# Substitutions in a nanobody against a bacterial dehydrogenase

The target is 2,3-dihydro-2,3-dihydroxybenzoate dehydrogenase from Burkholderiales. Its site combines nonpolar and charged helical residues with loops bearing aromatic and polar side chains.

Target sequence: MSLSTFEGKSVLVVGGGTRDGIGFATAQMLAEQGARIALADLDGERVRELVADLPGGERHSAHALDVTDEAAIAHVVEAVVQNHGALDGLVVAAGLYSPESFTTTSRATWDRMFAVNATGAFLVSQTVAKHMLERGRGRIVLVASIGARQPQLTAAAYGASKAAVIQLGRYMALELARKNITVNIVCPGSTATSMMGTDPVRHEIAINGNLAQWRLGIPLGRMAQAADQAAAITFLLGETGRHITGQVVTVDGGQSFL

Starting nanobody: QLQLQESGPGLVKPSETLSLTCTVSGGSVSEVGFSWGWIRQPPGKGLEWIGHIYDDGKTKYEPSLENRVTISVDTSKNQFSLKLSSVTAADTAVYYCARIDYASESLHRGQGTLVTVSS

Modelled complex:
Amino acid sequence: MSLSTFEGKSVLVVGGGTRDGIGFATAQMLAEQGARIALADLDGERVRELVADLPGGERHSAHALDVTDEAAIAHVVEAVVQNHGALDGLVVAAGLYSPESFTTTSRATWDRMFAVNATGAFLVSQTVAKHMLERGRGRIVLVASIGARQPQLTAAAYGASKAAVIQLGRYMALELARKNITVNIVCPGSTATSMMGTDPVRHEIAINGNLAQWRLGIPLGRMAQAADQAAAITFLLGETGRHITGQVVTVDGGQSFL
Amino acid sequence: QLQLQESGPGLVKPSETLSLTCTVSGGSVSEVGFSWGWIRQPPGKGLEWIGHIYDDGKTKYEPSLENRVTISVDTSKNQFSLKLSSVTAADTAVYYCARIDYASESLHRGQGTLVTVSS
């Protein structure tokens, strides 16, 4: 088959409003392979700028979206289906992180982590899955984290919310399989962003680990780039993933072995 | 809301000890799971890690600086400090204090303070 495995496919990417983020890297890779992208994020202006940079020109669309707003989700999904003709794939990469020690995590922080990371993933996935069920096909990838299964200090609310995403995806995979819909979860490890250029603290903690804080390092000796995550997500969304469902795929350079 | 503020002399003579304090508000230096560190940026160069201190009091320092650096914590004042002995002009830099976030491998840092080593 051709190198362009997404020609004629429409994919919604939620959480794509950060240039060096997993969502946008995935949108870039899919667009390079011929996909029509709907890019969604809370920051509507930023996502409009990023969509303009995607290969494939004006075929793509940008959407402001708060994943906690059911009405906005319904509107965006309807607009995407109408403008793109169909929805073949969904990537849920939206997430929120706030570091707090377990004993000082406020209920407000806990609720916010769950509202965005878990409930948001549920609401978006449910709405998109309804359209995919009518068509009898679809590919869904939820982005969780190695923190969902490997505890990390200061990440209890985050890790718990991402563990919920893993189980949500596994239950969806079971129920949607009879309609030729796959659902998989990608668990990233430490993934580089270039906000400050070189950051020696990130290299020290992420790559070499930190036994004083019970932090494992990365055996491959480097942090993942957003494109490494995008490659795994794209593999699961394409024809290469047609027989893979309900799986938790860890892309962490050997950081967790989970 | 977490805030970090560097304080200390902006001018230090060669061979003396550079001494800085970071005052923490909106958080605690003893909070489990965080560490507290110092980073610097010499003129025209990138950021250089100096070292950090963990919530249990253990330290880790940049190997090339190890024999000149001490980082310590004063929990009663909610502060941590840097001492760098035997300074030379090469130690002229903007110095930042930071809280190091374990899970995301990023840091929340202060505004920075320029320290010049000069006669």

Numbering is sequential along each chain, and CDR1, CDR2 and CDR3 are the binder's recognition loops. All structures and binding outcomes are computed, not measured. Each design modifies the working design, the best so far.

## Design 1: p.Phe34Thr + p.Asp101Glu

Problem. Binder Phe34 (CDR1) rests on target Pro99 and Thr154, while binder Asp101 (CDR3) hydrogen-bonds to target Tyr97 and Thr154. With threonine and glutamate respectively, is binding predicted to be tighter?

Solution. No, less tight in the prediction, and the starting design stays. No reliable pose emerges, so neither substitution can be singled out.

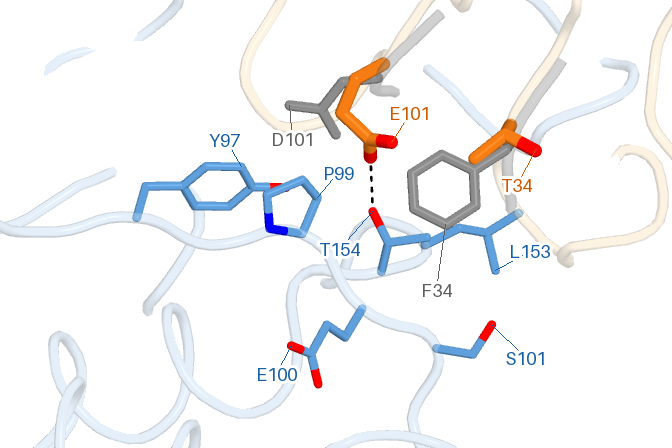
Substitutions p.Phe34Thr + p.Asp101Glu, with old side chains gray, new ones orange, and target residues including Tyr97, Pro99 and Thr154 blue. Only one of the repeated predictions is pictured each time, with dashes for its possible hydrogen bonds; the description keeps to bonds found in a majority of the models.

## Design 2: p.Tyr54Asn

Problem. Binder Tyr54 (CDR2) hydrogen-bonds to target Asn210 and touches Ala212 and Gln213. True or false: asparagine would boost predicted affinity.

Solution. True, predicted affinity rises, and Asn54 is kept. It retains the bond and the Gln213 contact, while binder Gly33, Phe34 and Ser35 gain hydrogen bonds to target Gln213. The smaller side chain may let these neighbors settle closer.

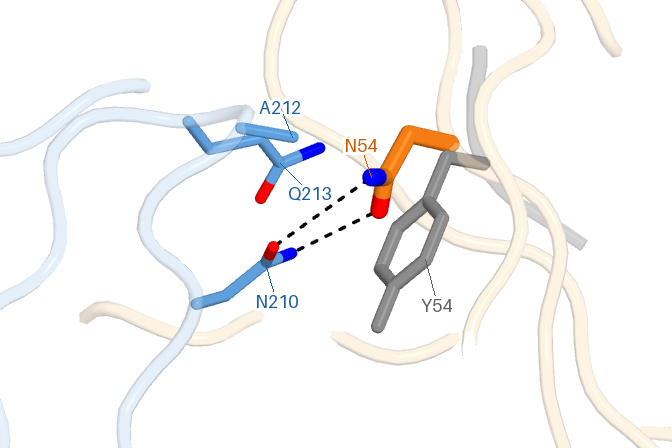
Substitution p.Tyr54Asn beside target Asn210, Ala212 and Gln213.

## Design 3: p.Glu105Ile

Problem. Binder Glu105 (CDR3) forms a salt bridge with target Arg215 and a hydrogen bond with Ser190. Estimate whether isoleucine improves, impairs or maintains binding.

Solution. It likely impairs modelled binding and is dropped. Ile105 touches target Tyr97 and bonds to Arg202 through its backbone, but loses both original polar links. A hydrocarbon probably leaves those partners unsatisfied.

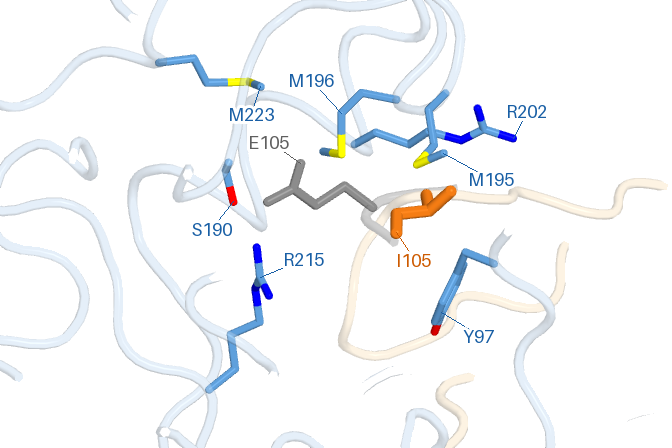
Substitution p.Glu105Ile among target Tyr97, Ser190, Arg202 and Arg215.

## Design 4: p.His52Ile

Problem. Binder His52 (CDR2) only grazes target Asn210. With isoleucine here, how does binding compare with the working design?

Solution. Predicted binding is comparable, so histidine stays. Isoleucine is equally peripheral, suggesting that there is little packing to gain.

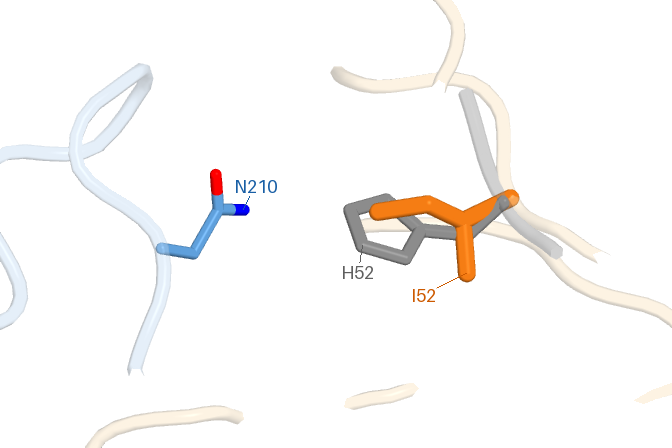
Substitution p.His52Ile near target Asn210.

## Design 5: p.Val32Gly

Problem. The backbone of binder Val32 (CDR1) hydrogen-bonds to target Ser101. Is the glycine variant expected to bind more tightly?

Solution. No, about as tightly in the model, and valine remains. Gly32 merely brushes target Ser101 and Thr154, and binder Gly33 loses its bond to target Gln213. Both backbone bonds appear dispensable.

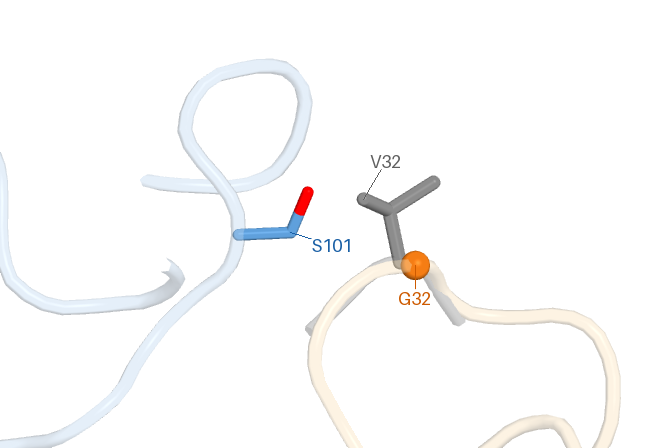
Substitution p.Val32Gly beside target Ser101.

## Design 6: p.Asp101Arg

Problem. Binder Asp101 hydrogen-bonds to target Tyr97 and Thr154 and lies against Pro99. True or false: arginine would raise predicted affinity.

Solution. False; predicted affinity falls sharply, and aspartate stays. A long cation may fit poorly where a short acid accepts hydrogen bonds, though the pose is too uncertain to confirm this.

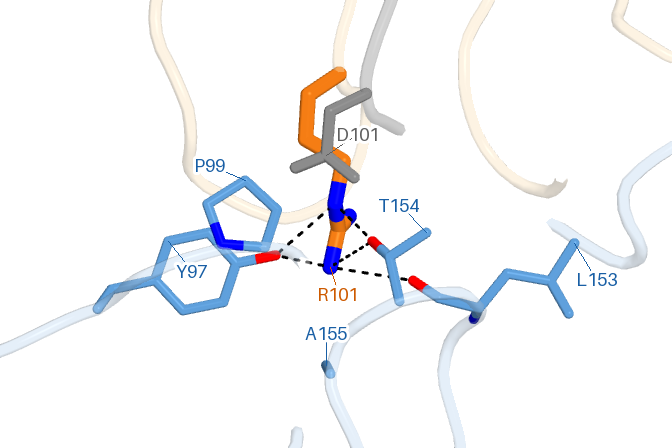
Substitution p.Asp101Arg near target Tyr97, Pro99 and Thr154.

## Design 7: p.Glu105Asp

Problem. Besides its polar links to target Ser190 and Arg215, binder Glu105 touches target Ile205 and Ala206. Estimate whether the shorter aspartate improves, impairs or maintains binding.

Solution. It likely improves modelled binding and is carried forward. Asp105 keeps all those partners except Ile205 and adds a backbone hydrogen bond to target Arg202. The shorter acid may draw the loop inward, outweighing a lost salt bridge between binder Lys60 and target Glu204.

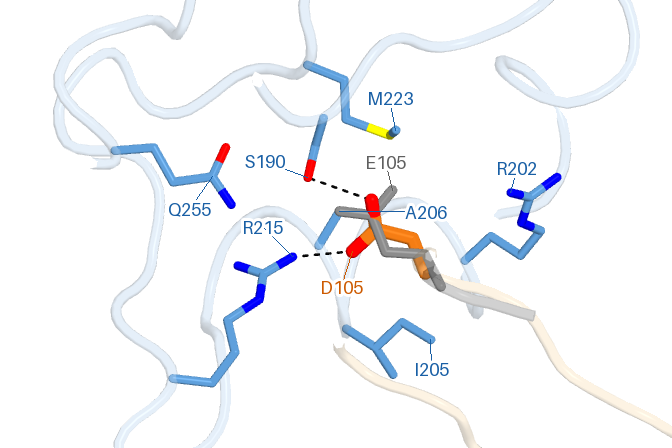
Substitution p.Glu105Asp among target Ser190, Arg202, Ala206 and Arg215.

## Design 8: p.Ser104Phe + p.Leu107Tyr

Problem. In CDR3, Ser104 touches target Tyr97, and binder Leu107 meets target Val201, Arg202 and Ile205. With phenylalanine and tyrosine respectively, how does binding compare?

Solution. Predicted binding is better, and both join the working design. Phe104 spans target Tyr97, Pro99, Ala155 and Tyr158, while binder Tyr107 keeps leucine's partners and hydrogen-bonds to target Asp199. Binder Asp101 lets go of target Tyr97. The rings probably bury more surface, but their contributions cannot be separated here.

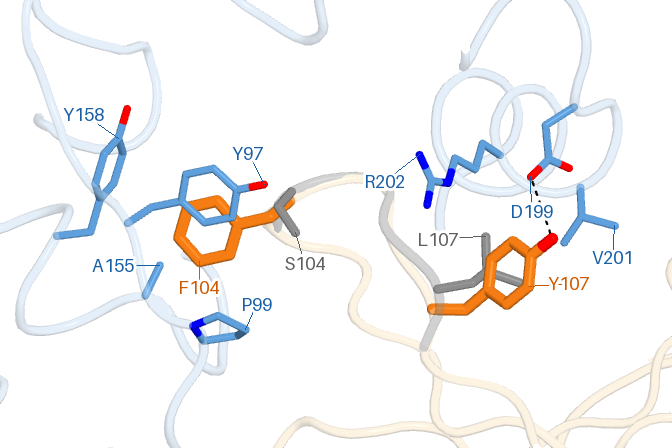
Substitutions p.Ser104Phe + p.Leu107Tyr with target Tyr97, Tyr158, Asp199 and Val201.

## Design 9: p.Phe104Ile

Problem. Binder Phe104 covers target Tyr97, Pro99, Ala155 and Tyr158. Is the isoleucine variant predicted to bind more tightly?

Solution. No, less tightly in the model, so phenylalanine stays. Ile104 reaches only target Tyr97, suggesting that this patch needs a ring's breadth as well as nonpolar character.

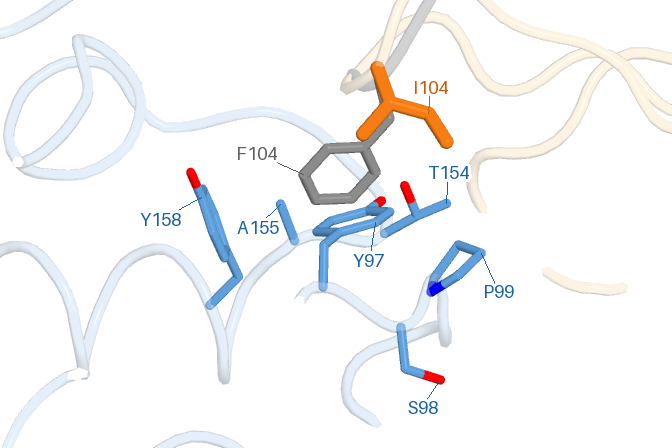
Substitution p.Phe104Ile with target Tyr97, Pro99, Ala155 and Tyr158.

## Design 10: p.Ile100Val

Problem. Binder Ile100 (CDR3) leans on target Ile205. True or false: valine would boost predicted affinity.

Solution. False; predicted affinity stays about level, and isoleucine is retained. Valine preserves the contact, so the extra carbon seems unimportant.

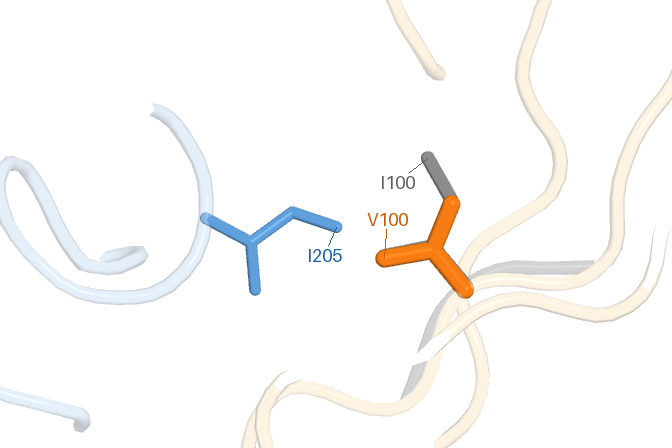
Substitution p.Ile100Val beside target Ile205.

## Design 11: p.Phe34Leu

Problem. Binder Phe34 sits against target Pro99 and Thr154. Estimate whether leucine improves, impairs or maintains binding.

Solution. It likely maintains modelled binding; phenylalanine stays. Leu34 keeps only target Thr154, while binder framework residue Trp49 gains contact with target Val201. A smaller nonpolar side chain apparently suffices.

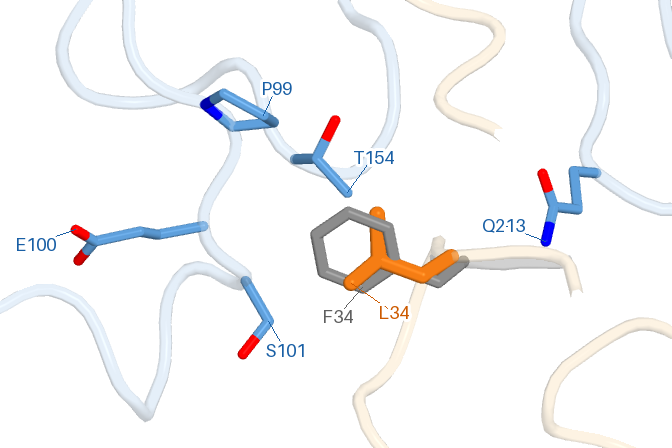
Substitution p.Phe34Leu near target Pro99 and Thr154.

## Design 12: p.Tyr102Pro

Problem. Binder Tyr102 (CDR3) contacts target Ile205, Gly209, Asn210 and Arg215, with a backbone hydrogen bond to the last. With proline, how does binding compare?

Solution. Predicted binding is worse, so tyrosine remains. The backbone bond survives, but the packing vanishes and binder Asp101 loses its bond to target Thr154. Proline is probably too small and may distort the loop.

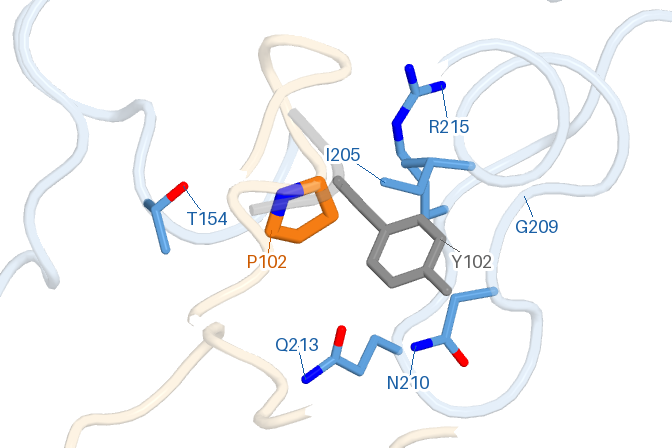
Substitution p.Tyr102Pro among target Ile205, Gly209, Asn210 and Arg215.

## Design 13: p.Asn54Tyr

Problem. Binder Asn54 hydrogen-bonds to target Asn210 and touches Gln213. Does restoring tyrosine tighten predicted binding?

Solution. No, predicted binding is far weaker, and asparagine stays. Tyr54 regains its original contacts, but binder Ser35 loses a hydrogen bond to target Asn210. Crowding is plausible, although the contacts hardly explain so large a drop.

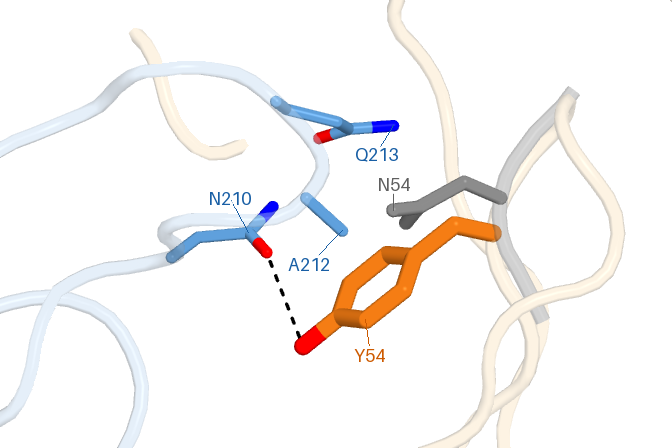
Substitution p.Asn54Tyr beside target Asn210, Ala212 and Gln213.

## Design 14: p.Tyr107Arg

Problem. Binder Tyr107 hydrogen-bonds to target Asp199 and lies along Val201, Arg202 and Ile205. True or false: arginine would increase predicted affinity.

Solution. False; predicted affinity drops steeply, so tyrosine is kept. The binder shifts, and Arg107 only skims target Arg202. Lost packing and repulsion between the arginines are likely causes.

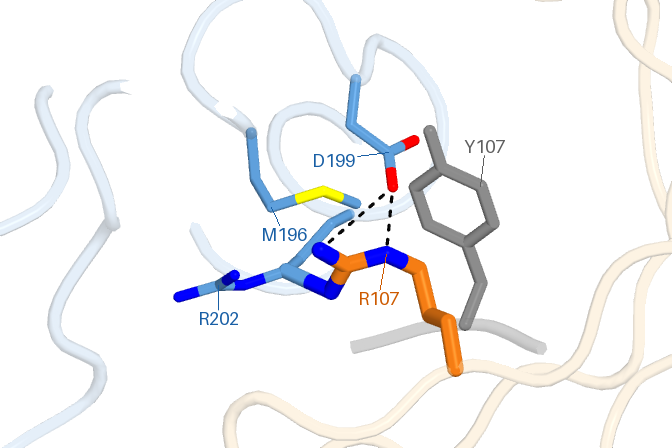
Substitution p.Tyr107Arg near target Met196, Asp199 and Arg202, with the old binder overlaid on the new pose.

## Design 15: p.Phe34Leu + p.Asp101Glu

Problem. Binder Phe34 and Asp101 both contact target Pro99 and Thr154, the aspartate hydrogen-bonding to the latter. Estimate whether leucine and glutamate together improve, impair or maintain binding.

Solution. They likely maintain modelled binding, and neither is adopted. Leu34 touches target Thr154 and bonds through its backbone to Gln213; binder Glu101 keeps only target Pro99. This hints that threonine hurts Design 1, though the surrounding sequence also differs.

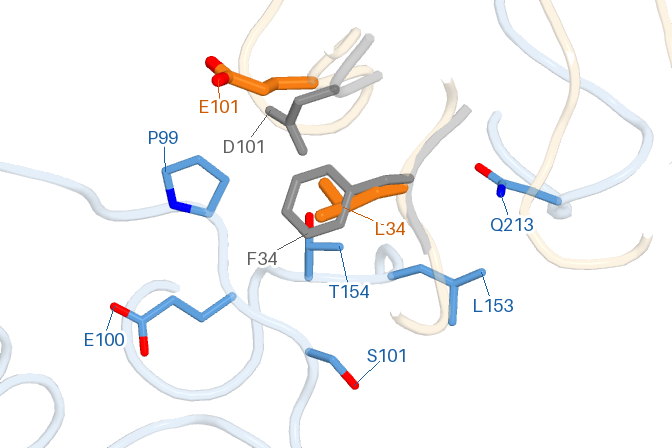
Substitutions p.Phe34Leu + p.Asp101Glu with target Pro99, Thr154 and Gln213.

## Design 16: p.His52Asp

Problem. Binder His52 still scarcely reaches target Asn210. With aspartate, how does binding compare with the working design?

Solution. Predicted binding is better, and Asp52 is adopted, though its own contact remains marginal. Binder Asn54 moves its hydrogen bond from target Asn210 to Gln213, and binder Ser35 loses its bond to Asn210. Binder Trp49 and Lys60 gain contacts with target Val201 and Asn210 respectively. The benefit seems indirect, perhaps a polar rearrangement that isoleucine cannot produce.

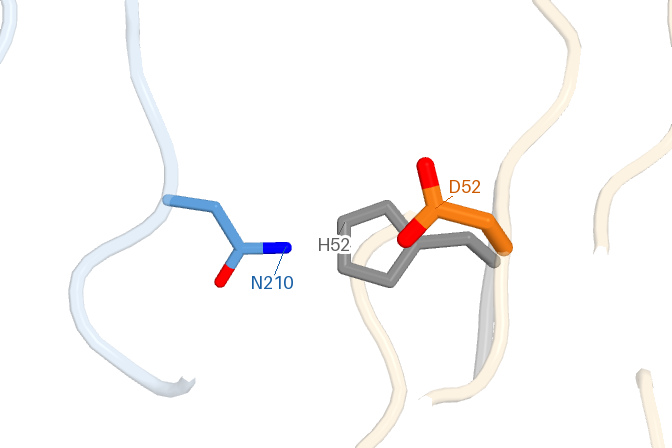
Substitution p.His52Asp near target Asn210.

## What this target wants

The best design carries p.His52Asp + p.Tyr54Asn + p.Ser104Phe + p.Glu105Asp + p.Leu107Tyr. It is predicted to bind far better than the starting nanobody, with a confidently modelled interface.

Final sequence: QLQLQESGPGLVKPSETLSLTCTVSGGSVSEVGFSWGWIRQPPGKGLEWIGDINDDGKTKYEPSLENRVTISVDTSKNQFSLKLSSVTAADTAVYYCARIDYAFDSYHRGQGTLVTVSS

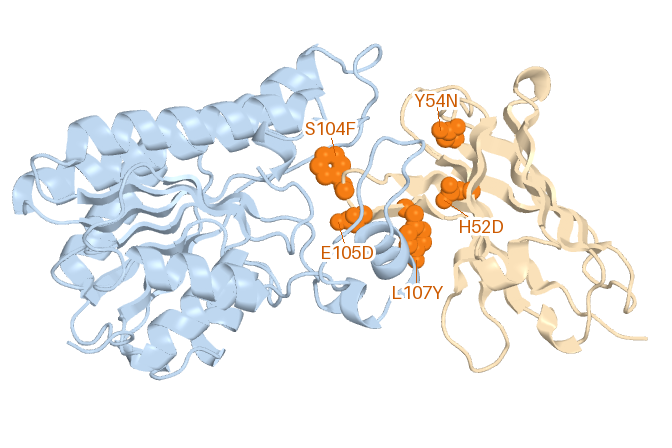
The final complex, with the target pale blue, the binder pale orange and substituted side chains as orange spheres.

The predictions favor an aromatic CDR3 carrying much of the interface: Tyr102 against target Ile205 and Arg215, Phe104 across the target's Tyr97 and Tyr158 patch, and Tyr107 along the helix beside target Asp199. They also favor a short acid at binder position 105, facing target Ser190 and Arg215, and compact polar residues in CDR2, Asp52 and Asn54.

Binder positions 32, 34 and 100 tolerate glycine, leucine and valine respectively, without predicted gain. The models argue against arginine at 101 or 107, tyrosine at 54, isoleucine at 104 or 105, and proline at 102.